# Reading a nanobody's interface with a glyoxalase

The surface we are looking at belongs to a glyoxalase from Pseudomonadota. Our nanobody covered one face of a helix there, along with the neighbouring strands and loops.

The target sequence: MFTHAFVGSNDIEKSRQFYDATMGVLGYQNVVPPEAGQLVYAGPTGTFIVGPPLNGEPATHANGGTLGFAAPDDATVAAWHAAGLAAGGRCDGEPGPRERAPNQSVGAYLRDPDGNKICAFHMRH

The starting nanobody: EVQLVESGGGVVQPGRSLRLSCAASGFTLSDYSMHWVRQAPGKGLEWIGNIAPDGTTYYNPSLKSLVTISRDDSTNTLYLQMNSLRAEDTAIYYCAKLGPTDSDDPTKGGELYWGKGTLVTVSS

The two are predicted to dock like this:
Amino acid sequence: MFTHAFVGSNDIEKSRQFYDATMGVLGYQNVVPPEAGQLVYAGPTGTFIVGPPLNGEPATHANGGTLGFAAPDDATVAAWHAAGLAAGGRCDGEPGPRERAPNQSVGAYLRDPDGNKICAFHMRH
Amino acid sequence: EVQLVESGGGVVQPGRSLRLSCAASGFTLSDYSMHWVRQAPGKGLEWIGNIAPDGTTYYNPSLKSLVTISRDDSTNTLYLQMNSLRAEDTAIYYCAKLGPTDSDDPTKGGELYWGKGTLVTVSS
Repeated sequence: MFTHAFVGSNDIEKSRQFYDATMGVLGYQNVVPPEAGQLVYAGPTGTFIVGPPLNGEPATHANGGTLGFAAPDDATVAAWHAAGLAAGGRCDGEPGPRERAPNQSVGAYLRDPDGNKICAFHMRH
Repeated sequence: EVQLVESGGGVVQPGRSLRLSCAASGFTLSDYSMHWVRQAPGKGLEWIGNIAPDGTTYYNPSLKSLVTISRDDSTNTLYLQMNSLRAEDTAIYYCAKLGPTDSDDPTKGGELYWGKGTLVTVSS
């Protein structure tokens, strides 16, 4: 469905610490060098990019925007959430079954250092 | 004032078991998700697991057969049971409280509040 997703960063090194930890739990590593000024996590179904806004203005979190990542099981959702908390993120929903998700899929929510809302889900079909 | 005090660390032989305690004061422990995290010498933080207010536990998949988290609500104490200890389990062990979210400001709240840690050394 998506080729890529992009979220804004005001401090790329803080974002690196957070996303290396969280994306690493999901099995992805940044594929660009530090001097690139952005982070790129390439996966088989799409690419996730973090960087300063193209217009040069400060990044803001989008109210109502959420990006979701797939996790292989419930324990990985919890590990993803804990990794983010330890790496400068904030909890915006603890691991657990989500009433609005299919078949009580387990998910968790974080805010990254810039307030971008992200989640990880083990989808049950 | 919120305080978390870990205890039960020390020197243990490989293959033995150890139970760590985390005494909580200033809040009701069962109202919050509680975490155990460790840091081996020269390594980053490694998450061990958590226990939610309803008693649901999640564990780091690499440790799940070796650890158990429990709590005693009557003494406001969190526990970490560790079995079959190995030299690689040598670390400072921390308990942490997950603070509440801030419904008015998405850039605040939802942080871990850490104890001071207790050292476990697994050595012959």

Every structure here was predicted, and every verdict on binding was computed from those structures rather than measured. Numbering runs sequentially along each chain, without an antibody scheme.

## 1. K108S+G110S+E111R

We began in the binder's CDR3, where K108 grazed target R90, E111 formed a salt bridge with it, and G110 shared a backbone hydrogen bond with target C91. With K108S+G110S+E111R, the binder was expected to bind far less tightly. No reliable pose emerged, and the three effects could not be separated.

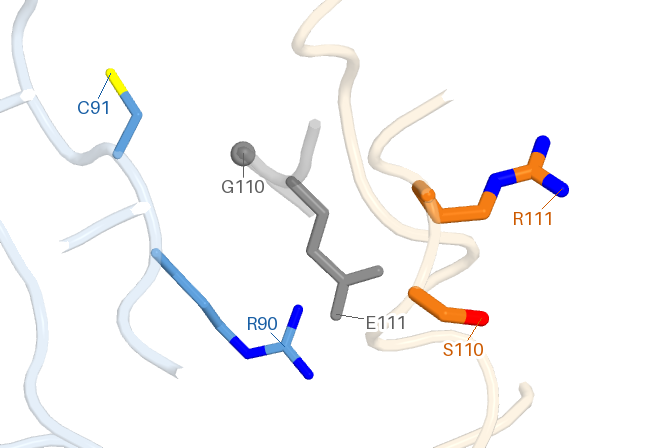
G110S and E111R overlaid on the earlier pose near target R90 and C91, with old side chains gray, new ones orange and target residues blue. The close-ups each come from a single predicted structure, whose polar contacts are dashed; only those that persist from model to model count as bonds in the text.

## 2. L98F+T101F+L112F

Binder L98 rested against target L85, C91 and E94, while L112 also met L85 and T101 brushed target C91 and D92. Our model suggested that three phenylalanines here greatly hindered recognition. The placement was uncertain, perhaps because the rings crowded the interface.

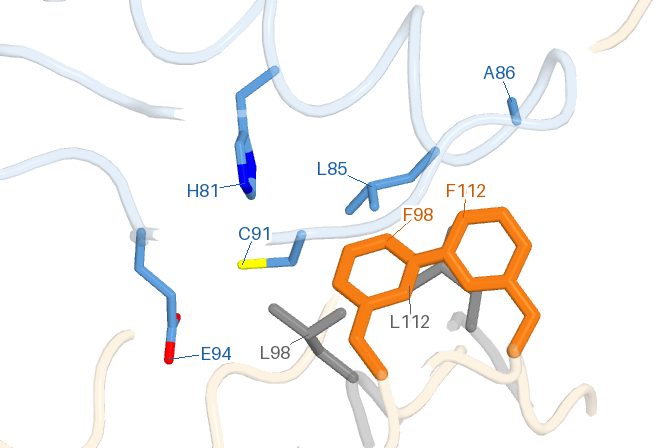
L98F and L112F on the earlier pose, with target H81, L85, A86, C91 and E94.

## 3. L98Y+T101Y+G110R

This mutant put tyrosines at binder L98 and T101 and arginine at G110, all neighbours of target C91. It was likely a much poorer binder than the running best. Added bulk was a plausible cause, but no single substitution could be blamed.

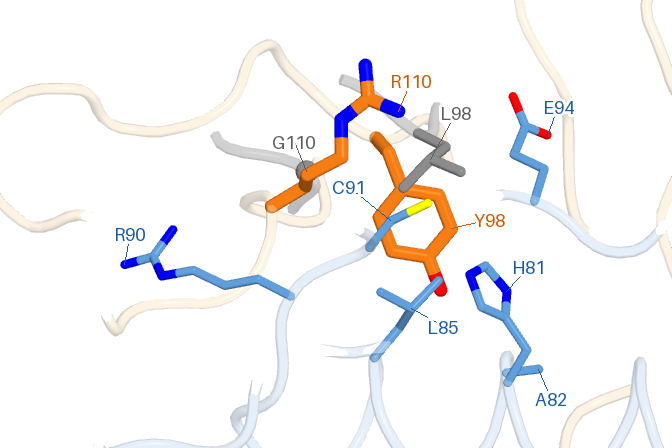
L98Y and G110R on the earlier pose, near target L85, R90, C91 and E94.

## 4. P106R+T107Y+K108S

Binder P106 lay against target H61 and R111, T107 made a backbone hydrogen bond to target R90, and K108 skimmed R90. For this mutant, we expected binding far weaker than the running best's. It found no convincing placement, possibly because the loop had changed shape.

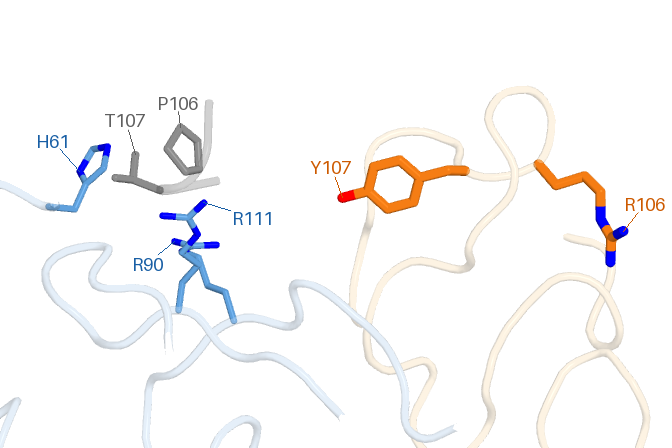
P106R and T107Y on the earlier pose, with target H61, R90 and R111.

## 5. E111R

Here the only substitution reversed the charge of binder E111, the salt-bridge partner of target R90. Benchmarked against the running best, E111R ranked far lower for predicted binding. There was no dependable pose, but trading attraction for repulsion probably cost more than this particular background could absorb.

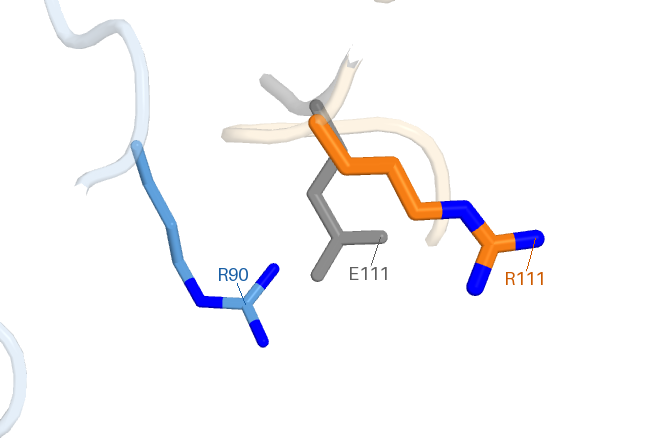
E111R on the earlier pose, beside target R90.

## 6. T101K

Binder T101 made only glancing contact with target C91 and D92. With T101K, the binder was expected to bind about as tightly. The lysine formed a salt bridge with D92, but binder P106 lost its packing against target R111, and T107 its hydrogen bond to target R90. Gain and losses may have cancelled, and the start remained the running best.

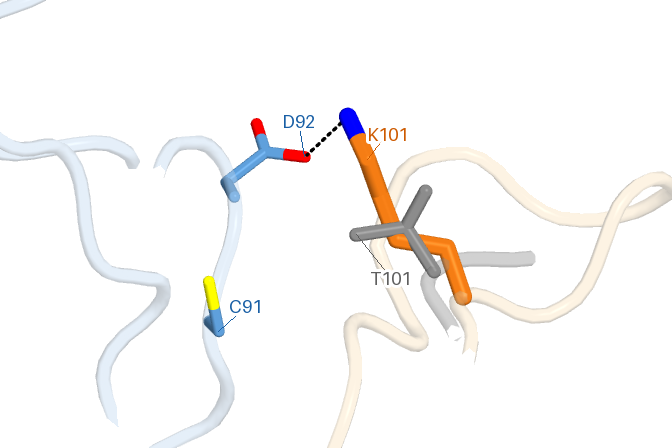
T101K with target C91 and D92.

## 7. S33Y

Over in CDR1, binder S33 was hydrogen-bonded to target E94. Our model suggested that S33Y severely hindered recognition. The complex could not be placed with confidence. Tyrosine keeps a hydroxyl, but probably carried it too far out for that bond.

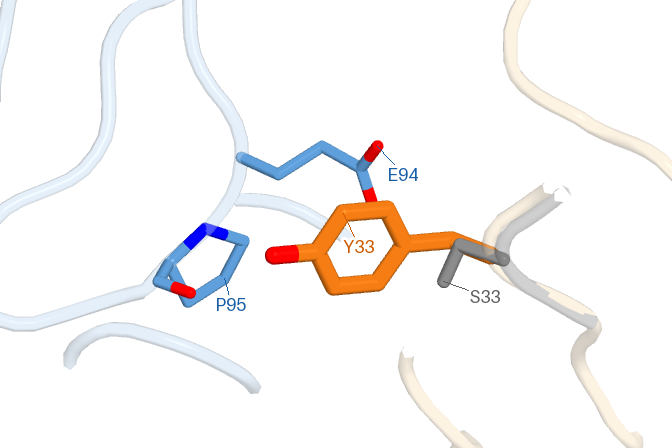
S33Y on the earlier pose, with target E94 and P95.

## 8. P106Y

Tyrosine next replaced the binder proline that leaned on target H61 and R111. The result was likely a far poorer binder than the running best. No trustworthy pose appeared. Proline restricts the backbone, so its loss may have loosened CDR3.

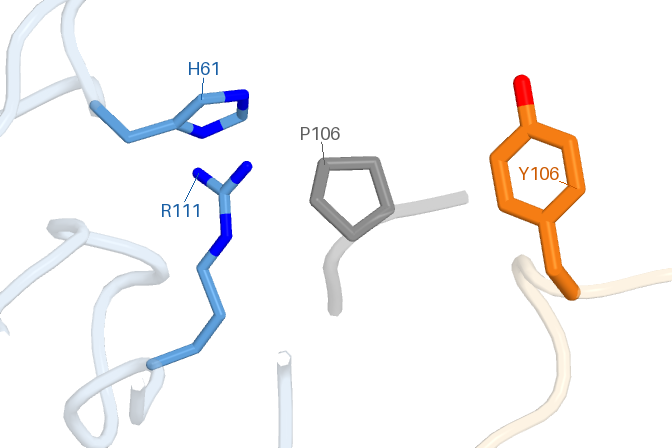
P106Y on the earlier pose, with target H61 and R111.

## 9. L98Y

Now L98Y came alone, replacing the binder leucine nestled among target L85, C91 and E94. We expected much weaker binding than the running best's. The geometry was unresolved, but every mutant with a ring here fared badly, suggesting limited room.

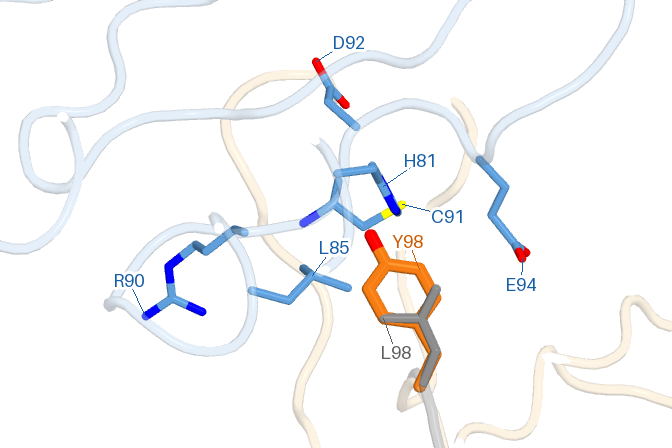
L98Y on the earlier pose, near target H81, L85, C91 and E94.

## 10. K108S

K108S shortened a binder lysine that only just reached target R90. Against the running best, it ranked far lower for predicted binding. No firm pose emerged, and so faint a contact did not explain so large a loss.

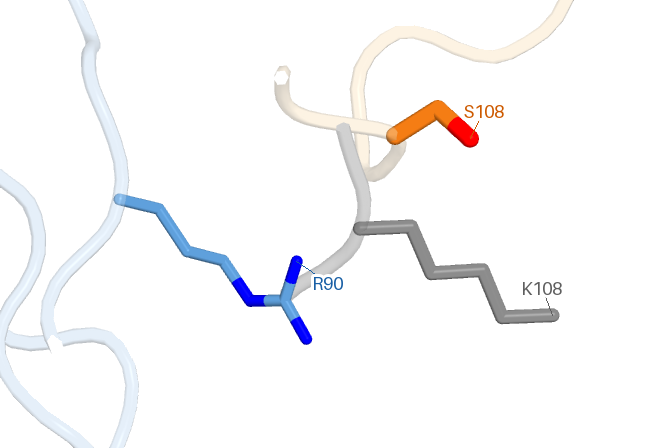
K108S on the earlier pose, beside target R90.

## 11. S33N

Binder S33, the hydrogen-bond partner of target E94, now became asparagine. With S33N, the binder was expected to bind far less tightly. Its placement was doubtful. Asparagine and tyrosine can both donate hydrogen bonds, so serine's small size probably mattered.

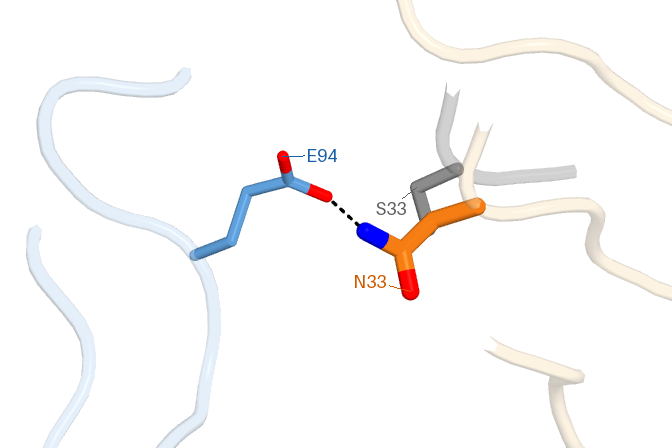
S33N with target E94.

## 12. T101K+T107D

This mutant changed binder T101, beside target C91 and D92, and T107, with its backbone bond to target R90. Our model suggested that the pair strongly hindered recognition, and it offered no credible pose. Since T101K alone had been neutral, suspicion fell on the aspartate or on the combination.

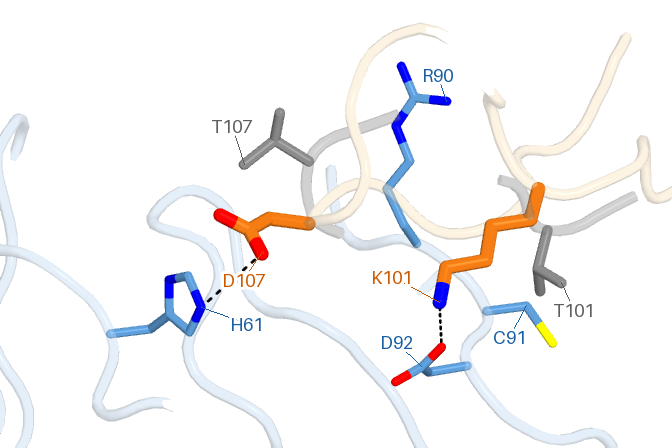
T101K and T107D with target H61, R90, C91 and D92.

## 13. Y59F

In CDR2, Y59F removed the hydroxyl from a binder tyrosine that lightly touched target A75. This was likely a better binder than the running best, and it took over that role. Phenylalanine touched A75 just as lightly, so the contacts left the gain unexplained.

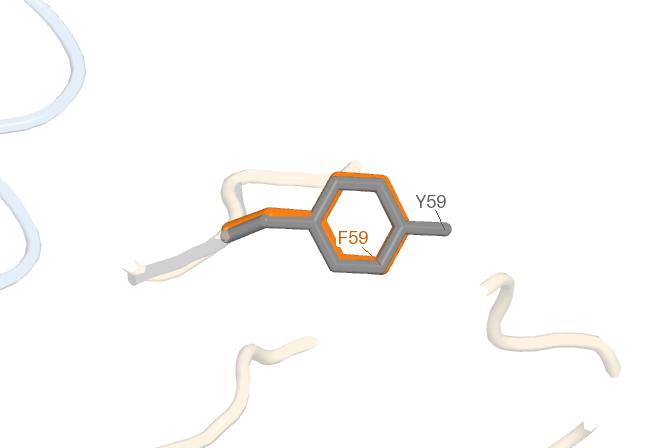
Y59F, with no target residue close enough to be drawn.

## 14. T57I+T101K+E111R

In the Y59F design, binder T57 had no lasting target contact, T101 brushed target C91 and D92, and E111 paired with target R90. For T57I+T101K+E111R, we expected stronger binding than the running best's, and all three were carried forward.

I57 still had no steady partner, K101 bridged to D92, and binder R111 lay against R90 despite their like charges. Binder T107 exchanged its bond to R90 for packing against target H61, while P106 stopped packing against target H61 and R111.

Remember that E111R alone had been very damaging, and T101K neutral. Perhaps the altered loop contacts accommodated the arginine, or F59 and I57 helped indirectly. No mutant isolated the cause.

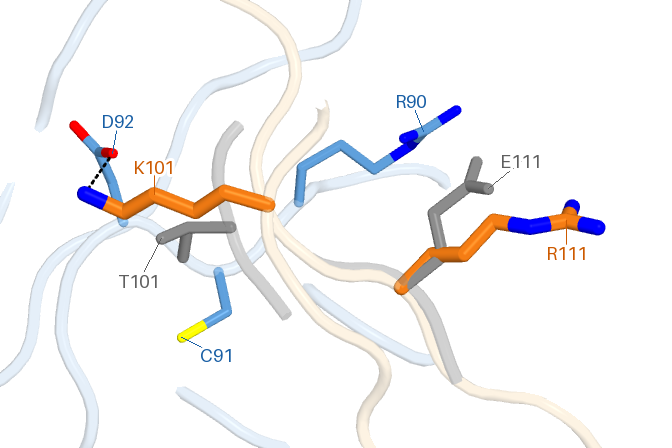
T101K and E111R with target R90, C91 and D92.

## 15. M34N+G110R

Binder M34, in CDR1, made no consistent target contact, while G110 bonded backbone to backbone with target C91. Benchmarked against the running best, M34N+G110R ranked higher for predicted binding and replaced it.

R110 kept the backbone bond and added a salt bridge to target E94, while N34 gained no stable contact. Binder D102 now bridged to target R90, and K101 lost its bridge to target D92. The new charge pairs plausibly helped, although N34 may also have contributed. G110R had appeared in the third mutant too, where L98Y could have accounted for the loss.

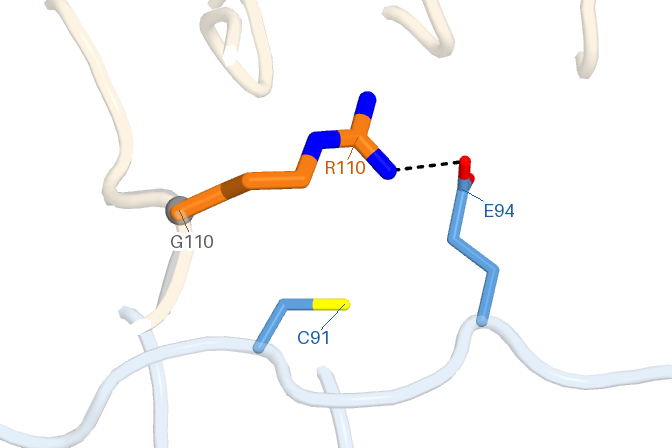
G110R with target C91 and E94.

## 16. P106K+T107D+R110G

By now binder P106 had a backbone hydrogen bond to target R111, T107 sat against target H61, and R110 engaged target C91 and E94. With P106K+T107D+R110G, the binder was expected to bind less tightly, so the running best stood.

K106 had no steady contact, and G110 kept only the backbone bond. D107 gained a salt bridge to target R90, but binder D102 and G109 both lost their links to it. One new bridge apparently could not repay those losses.

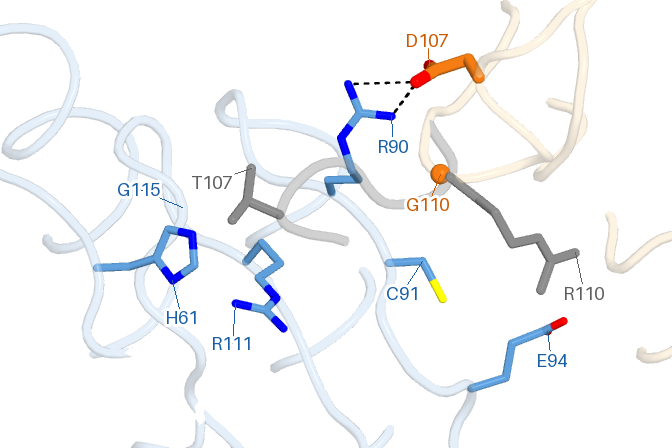
T107D and R110G near target H61, R90, C91, E94 and R111.

## What the predictions favored

The best design overall was mutant 15, carrying M34N+T57I+Y59F+T101K+G110R+E111R. It ranked far above the start for predicted binding, with a confidently modelled interface.

Its sequence: EVQLVESGGGVVQPGRSLRLSCAASGFTLSDYSNHWVRQAPGKGLEWIGNIAPDGTIYFNPSLKSLVTISRDDSTNTLYLQMNSLRAEDTAIYYCAKLGPKDSDDPTKGRRLYWGKGTLVTVSS

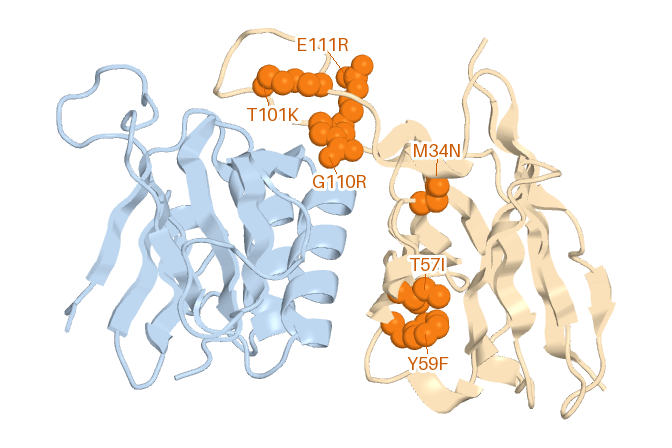
The whole final complex, with the target pale blue, the binder pale orange and side chains that differ from the start as orange spheres.

So what did this target want? Along its helix, the modelled interface used aromatic and nonpolar side chains. Binder W47 covered target A78, A79 and A82, and binder Y58 met target D74, A78 and nearby P95. Binder P61, L112 and W114 met target A75, L85 and A86 respectively.

Beside the helix, the predictions favored backbone hydrogen bonds from binder positions 109 and 110 to target R90 and C91, flanked by complementary charges: binder D102 facing R90, and binder R110 facing target E94. Elsewhere in the binder, they favored a small serine at 33, phenylalanine at 59, leucine at 98, proline at 106, threonine at 107 and lysine at 108.

They argued against larger residues at binder position 33, aromatic rings at 98 or 106, serine at 108, and the combinations containing T107D. Arginine at binder position 111 was favored only alongside other substitutions, so a charge near target R90 was best judged with the rest of the design in place.